ArfB is a bacterial peptidyl-tRNA hydrolase that rescues stalled ribosomes. It served here as the target for a minibinder of 73 residues.

Target sequence: MIVLSRSVSLADNEVELSAIRAQGAGGQHVNKTSTAIHLRFDIHASSLPPFYKERLLAASHHLITAEGVVIIKAQEHRSQEMNREAAVQRLINLIQELTTVEKVRRATKPTHGSKVRRLEGKTRRSNVKAMRGKVQ

Starting binder sequence: EPEDWTLEELINASAQVESYSGLFLKAARAGDLKNAREKFRMAIWYTKLVEEILEWLIEDAEADRRGGGRYRQ

Computed backbone of the complex, before any changes:
Amino acid sequence: MIVLSRSVSLADNEVELSAIRAQGAGGQHVNKTSTAIHLRFDIHASSLPPFYKERLLAASHHLITAEGVVIIKAQEHRSQEMNREAAVQRLINLIQELTTVEKVRRATKPTHGSKVRRLEGKTRRSNVKAMRGKVQ
Amino acid sequence: EPEDWTLEELINASAQVESYSGLFLKAARAGDLKNAREKFRMAIWYTKLVEEILEWLIEDAEADRRGGGRYRQ
């Protein structure tokens, strides 16, 4: 499971990871010393909520093709495992950055007030229950 | 470990139930049973999350209504 937020994630098999040969100057030893990772993620075919897909497809980001596919190549590490983790982390960072909503006045105005008031109400309710248990 | 759930989070989690259910059906139709199983498990996981978020939001709304009338207890 690739976690994007408390309420949004991707199944591991929605992301395609494959090993590719890193370019090296030494030639015949390239396959022994490094394994680059190619990550492919199809936004249209994914489980992402519509808001996420809309933000990503509108972003015009260099990692996102015109067809809505995220392509990431990770080769900064000597370990294939570390390159896999790096590729996935870059996908997570990309999605989070492009779907982060700043505090937009329309989106936050009624929710912020209600949220704060509800938290305070919960605290008082919990205290009342505890005191009720002691009345005898 | 969430302090609060939000309506936006309920909607996002509900959208994921719908998405994984659709992906499950597509995989099942193709006979791709390992993929279908994974998508079904994700749909179930998100269904349980939606229930948790929904119950929390309902209780929070009920507590606000009761809290206004229970200031002496």

The site lay mainly on two stretches of the target: the N-terminal segment from Met1 to Glu14, which includes a short strand at Val8 to Leu10, and the loop around Ser47 and Pro49. The binder's first helix met both stretches, and its second lay against the N-terminal segment. All structures and outcomes described here were predicted by computation, and none was measured in an assay. Each step was made from the best design so far and compared with it.

## Step 1: Thr6

With asparagine in place of Thr6, the binder scored below the starting design. Neither residue made a lasting contact with the target from this loop position. The binding pose shifted, but the contacts did not explain the loss, and threonine was kept.

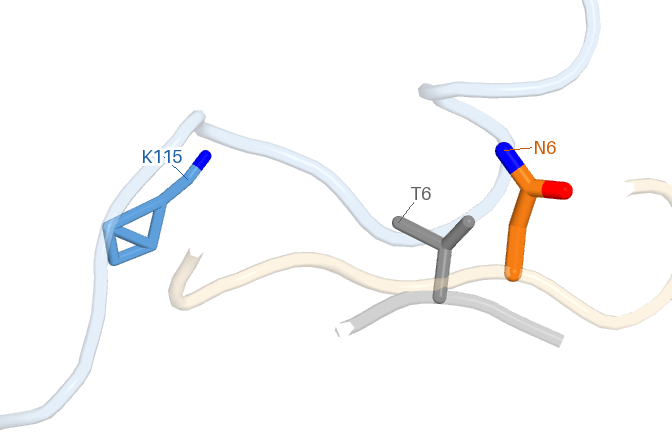
Asparagine (orange, new) in place of Thr6 (gray, old), with Lys115 of the target (blue). Only one of the repeated predictions is pictured each time, with dashes for its possible hydrogen bonds; some don't hold up in repeat predictions, and the text doesn't count them.

## Step 2: Leu23

Lysine in place of Leu23 was expected to reduce affinity greatly. The leucine, in the first helix, had rested against target Ser47, whereas the variant could not be placed reliably on the target. A charged, flexible side chain was probably a poor substitute for compact nonpolar packing.

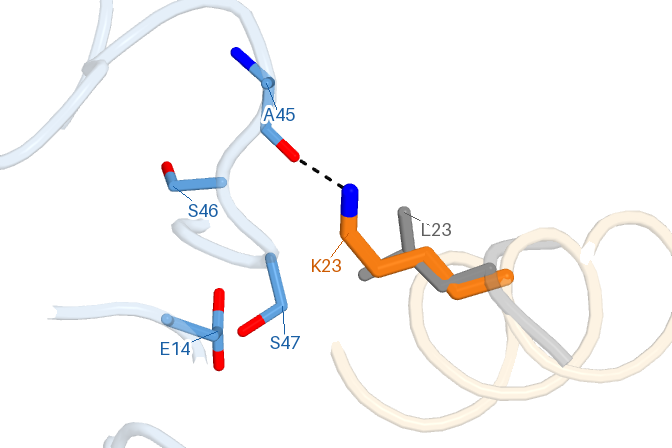
Lysine in place of Leu23, with target Glu14, Ala45, Ser46 and Ser47.

## Step 3: Tyr20

Phenylalanine in place of Tyr20 scored above the starting design and was carried forward. From the first helix, the tyrosine had packed against target Ala11, Glu14 and Ser47, forming hydrogen bonds to the last two and to the backbone of Ser9 and Ala11. Phenylalanine, which lacks the hydroxyl, kept only the packing against Ser47. These losses did not explain the gain, although the accompanying shift in pose may have improved the fit elsewhere.

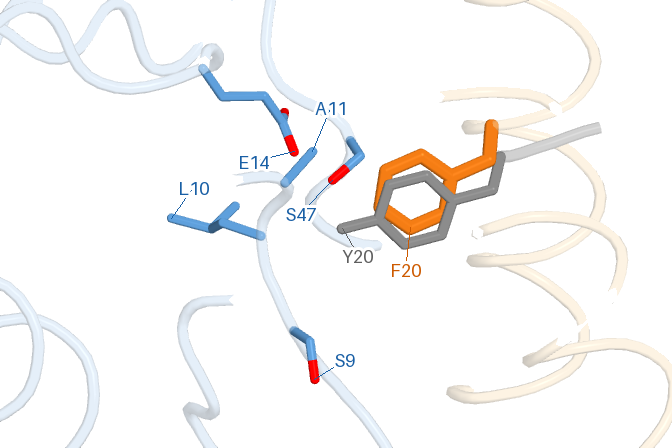
Phenylalanine in place of Tyr20, with target Ser9, Ala11, Glu14 and Ser47.

## Step 4: Gln16, Ala63 and Arg70

Arginine in place of Gln16, tryptophan in place of Ala63 and glutamate in place of Arg70 together scored far below the best design so far, leaving no dependable pose. Gln16 had bridged the two stretches of the target, touching Val8 and Pro49 and hydrogen bonding to the backbone of Ser9 and Ser47. The other two positions had no consistent contacts, so losing the glutamine was the likeliest cause, though it was not tested alone.

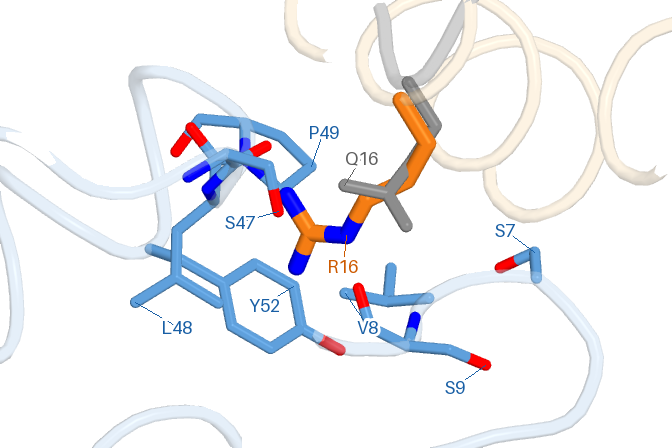
Arginine in place of Gln16, overlaid on the earlier pose, with target Val8, Ser9, Ser47 and Pro49.

## Step 5: Asn12

A large reduction in affinity was expected from phenylalanine in place of Asn12. The small polar side chain had lain against target Val8, and with the replacement the binder's position became uncertain. Although phenylalanine often pairs well with valine, it may have been too bulky or too nonpolar for this spot on the first helix.

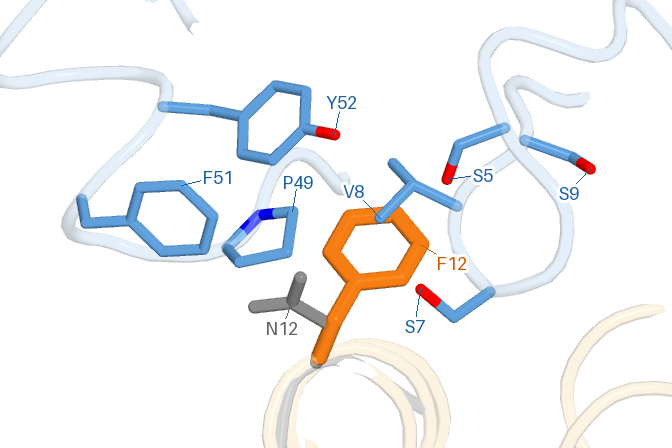
Phenylalanine in place of Asn12, overlaid on the earlier pose, with target Val8, Pro49 and Tyr52.

## Step 6: Ala15, Glu38 and Met42

This step combined arginine in place of Ala15, tryptophan in place of Glu38 and leucine in place of Met42, and it scored far below the best design so far. Ala15 had contacted target Pro49, Glu38 target Ala11, and Met42 target Met1 and Ala11. No convincing complex emerged. Crowding by the two larger side chains or the branched shape of leucine could have been responsible, but their effects could not be separated.

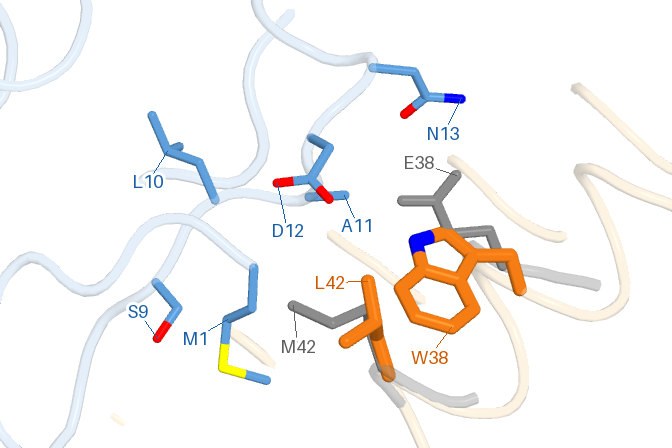
Tryptophan in place of Glu38 and leucine in place of Met42, overlaid on the earlier pose, with target Met1, Ala11, Asp12 and Asn13.

## Step 7: Ala13

Glutamine in place of Ala13 was expected to reduce affinity sharply. The alanine had only grazed target Ser7, yet the variant had no well-defined pose. A small residue can matter because it leaves room, and the longer glutamine may have kept the first helix from approaching the target.

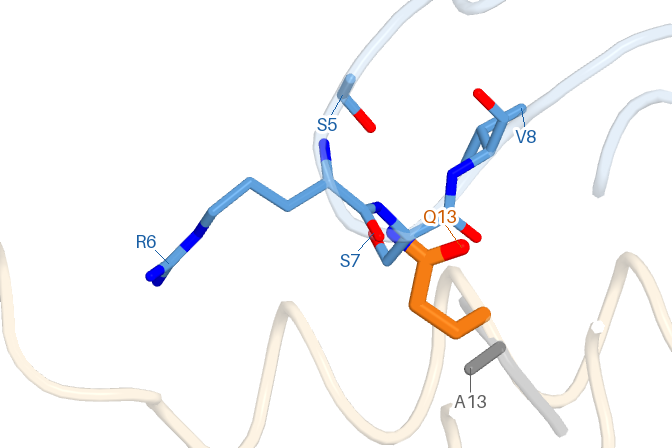
Glutamine in place of Ala13, overlaid on the earlier pose, with target Arg6, Ser7 and Val8.

## Step 8: Lys39

Phenylalanine in place of Lys39 was expected to enhance affinity, and it joined Phe20 in the best design so far. The lysine, in the second helix, had formed a hydrogen bond to target Asn13, while the ring lay across Ala11, Asn13 and Glu14. The pose moved, and binder Asp60 lost its salt bridge to target Arg118. Broader packing apparently outweighed both polar losses, since even polar residues offer carbon surfaces to a ring.

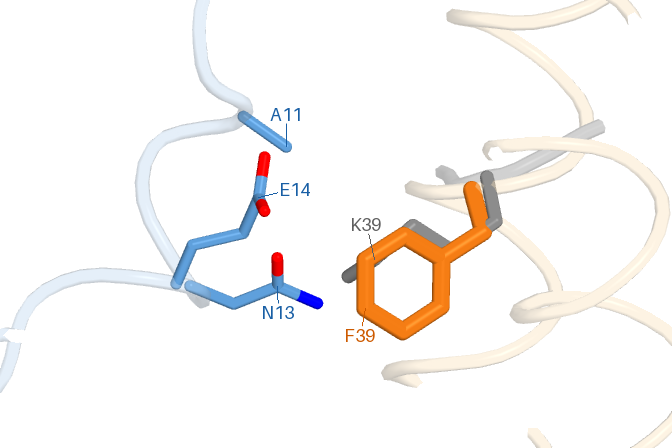
Phenylalanine in place of Lys39, with target Ala11, Asn13 and Glu14.

## Step 9: Tyr46

With histidine in place of Tyr46, the binder scored far below the best design so far. The tyrosine had reached from the second helix to target Ser7, Val8 and Ser9, hydrogen bonding to both the backbone and side chain of Ser9. The variant could not be positioned with confidence. Histidine was probably too short to keep these bonds, and binder Phe20 had no hydroxyl with which to hold the strand instead.

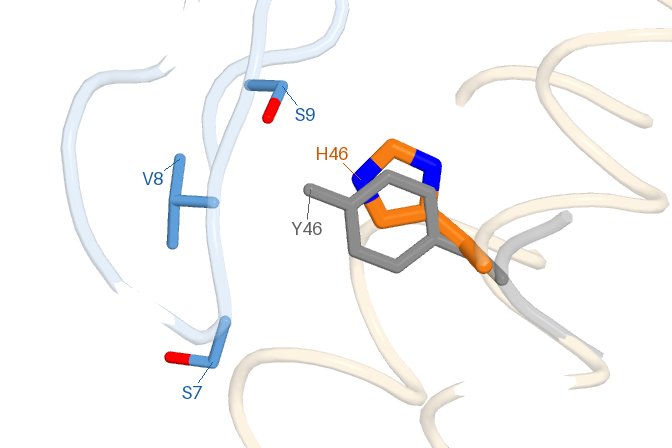
Histidine in place of Tyr46, overlaid on the earlier pose, with target Ser7, Val8 and Ser9.

## Step 10: Leu23

Threonine in place of Leu23 was expected to reduce affinity greatly. In the altered pose, threonine merely brushed target Glu85, the leucine's packing against target Ser47 was gone, and binder Ser19 lost its hydrogen bond to that serine's backbone. Together with the lysine result, this suggested that leucine's nonpolar bulk helped seat the helix on the loop.

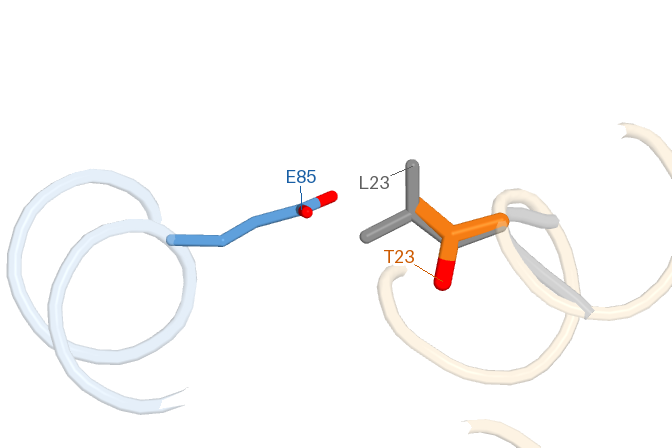
Threonine in place of Leu23, with target Glu85 and the old binder overlaid on the new pose.

## Step 11: Trp45

Histidine in place of Trp45 scored about level with the best design so far and was not adopted. Both rings lay against target Met1, although the pose shifted. A smaller aromatic side chain therefore seemed sufficient at this point on the second helix.

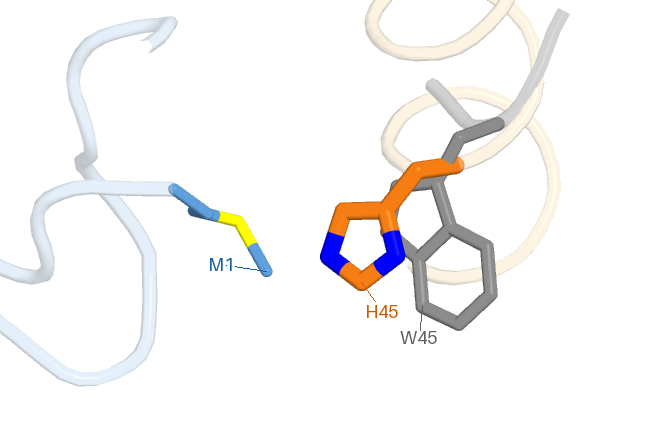
Histidine in place of Trp45, with target Met1.

## Step 12: Tyr71

Glutamate in place of Tyr71 left the expected affinity essentially unchanged, so tyrosine stayed. In the binder's C-terminal loop, a glancing contact with target Arg124 gave way to packing and a salt bridge with Arg117. The pose also shifted, and binder Gln16 gained a hydrogen bond to target Ser47. Salt bridges from flexible tails often contribute little, which may explain the lack of benefit.

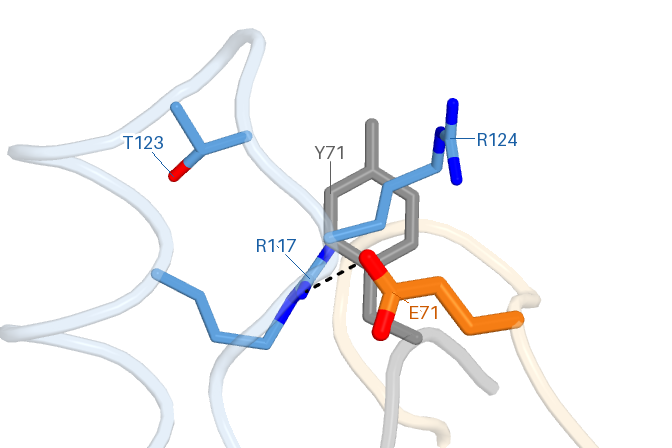
Glutamate in place of Tyr71, with target Arg117 and Arg124 and the old binder overlaid on the new pose.

## Step 13: Tyr46

Methionine in place of Tyr46 scored far below the best design so far and gave no reliable pose. Methionine can pack, but it cannot reproduce the hydroxyl's bonds to target Ser9. As with histidine, the result pointed to a need for those bonds while the binder carried Phe20.

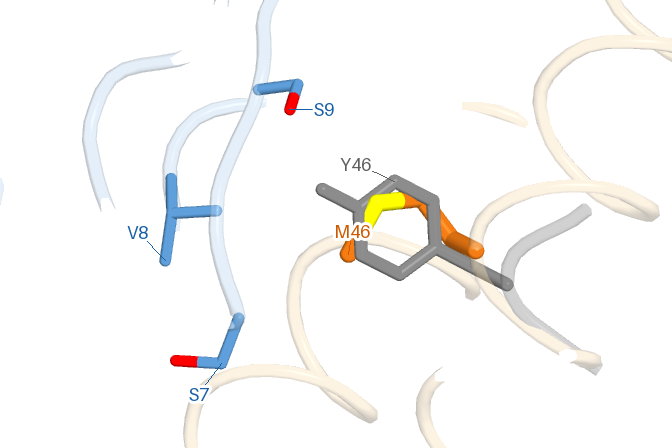
Methionine in place of Tyr46, overlaid on the earlier pose, with target Ser7, Val8 and Ser9.

## Step 14: Glu9, Asn12 and Phe20

Lysine in place of Glu9, serine in place of Asn12 and leucine in place of Phe20 were together expected to reduce affinity severely. Glu9 had formed a salt bridge with target Arg6, Asn12 had touched target Val8, and Phe20 had met target Ala11 and Ser47. The variant's placement was uncertain. Charge repulsion and thinner packing were both plausible causes, but no single replacement could be blamed.

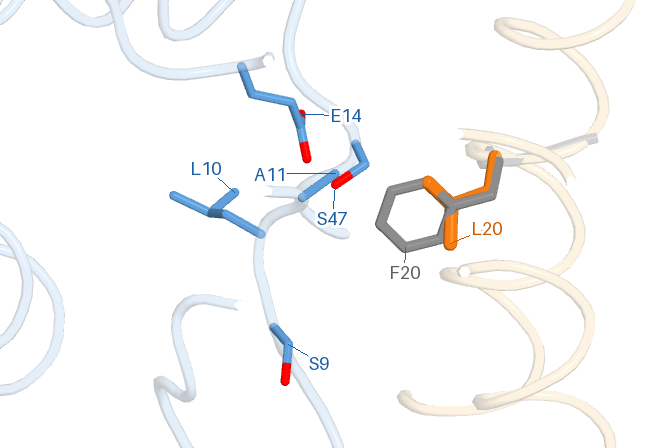
Leucine in place of Phe20, overlaid on the earlier pose, with target Ser9, Ala11, Glu14 and Ser47.

## Step 15: Glu38

The variant with glycine in place of Glu38 scored far below the best design so far. Despite lying near the like charge of target Asp12, the glutamate had packed against Ala11 and Asn13 and hydrogen bonded to the backbone of Asp12 and Asn13. With glycine, no clear pose remained. Removing the side chain probably sacrificed these contacts and may also have loosened the second helix.

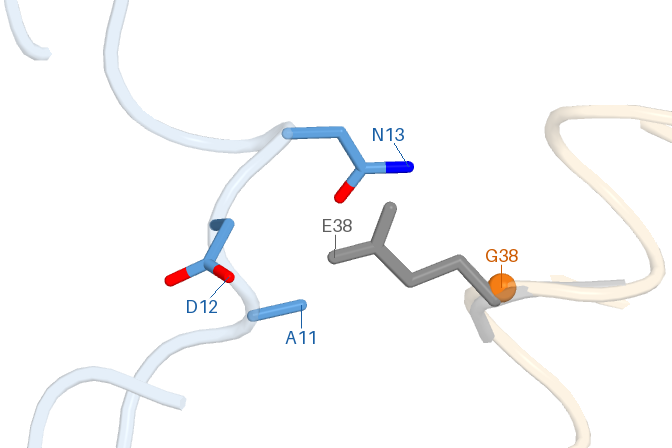
Glycine in place of Glu38, overlaid on the earlier pose, with target Ala11, Asp12 and Asn13.

## Step 16: Asn12, Phe20 and Tyr46

Histidine in place of Asn12, tyrosine in place of Phe20 and histidine in place of Tyr46 together scored above the best design so far, and all were kept. His12 retained the contact with target Val8 and also reached Pro49 and Tyr52. Tyr20 recovered its hydrogen bonds to target Glu14 and Ser47 and to the backbone of Ser9 and Ala11, while His46 only skimmed target Ser7 and Ser9.

As the pose shifted, binder Gln16 gained a hydrogen bond to target Ser47, and binder Met42 and Leu49 came against target Ser9 and Ser7, respectively. Binder Ser19 lost its bond to the target's Ser47 backbone, and Phe39 left target Ala11.

His46 alone had been very costly in step 9. It may have been tolerated here because Tyr20 now held the target's Ser9 backbone, but the gain could be credited only to the combination.

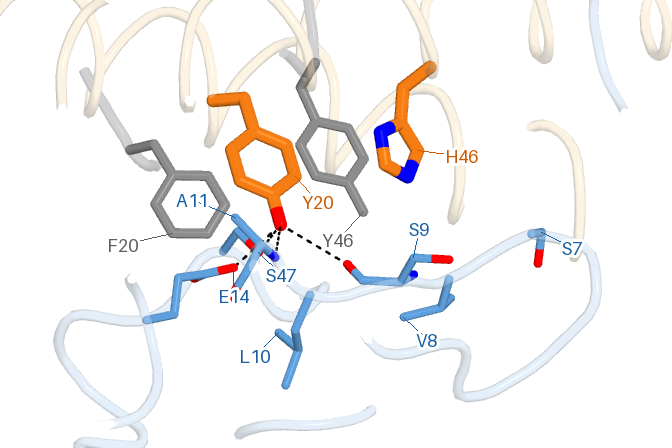
Tyrosine in place of Phe20 and histidine in place of Tyr46, with target Ser7, Ser9, Ala11, Glu14 and Ser47.

## What the predictions favored

The design from step 16 was the best overall and scored far above the start. With Tyr20 restored, it differed from the starting binder only at His12, Phe39 and His46.

Final binder sequence: EPEDWTLEELIHASAQVESYSGLFLKAARAGDLKNAREFFRMAIWHTKLVEEILEWLIEDAEADRRGGGRYRQ

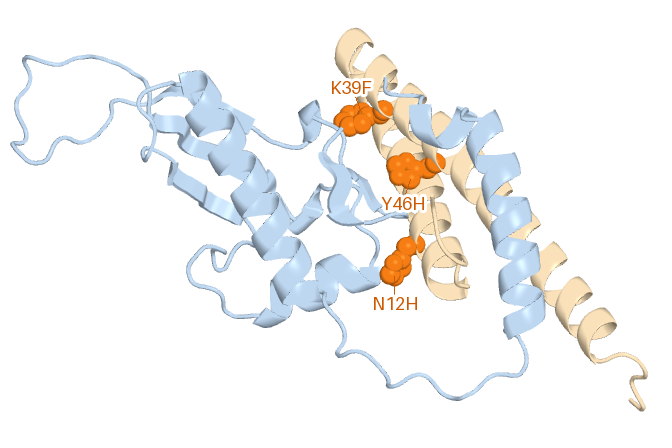
The whole final complex, with the target pale blue, the binder pale orange and the side chains that differ from the start as orange spheres.

The predictions favored a binder that spanned the target's short strand and its Ser47 loop. Every design carried forward had a tyrosine, at binder position 20 or 46, bonded to the backbone of target Ser9. On the first helix, the preferred arrangement included a hydrogen-bonding glutamine at 16, nonpolar leucine at 23 and small alanine at 13. It also had histidine at 12, alanine at 15 and an acidic residue at 9 facing target Arg6, although these, like Gln16, were supported only by combined replacements. On the second helix, the predictions favored glutamate at 38 and an aromatic ring at 39 near target Asn13, with Met42 lying along the strand. Position 45 accepted either ring tried.

The replacements to avoid, by these predictions, were lysine or threonine at 23, glutamine at 13, phenylalanine at 12, glycine at 38 and, less severely, asparagine at 6. The predictions also weighed heavily against removing Tyr46 when position 20 offered no tyrosine to hold the target's strand.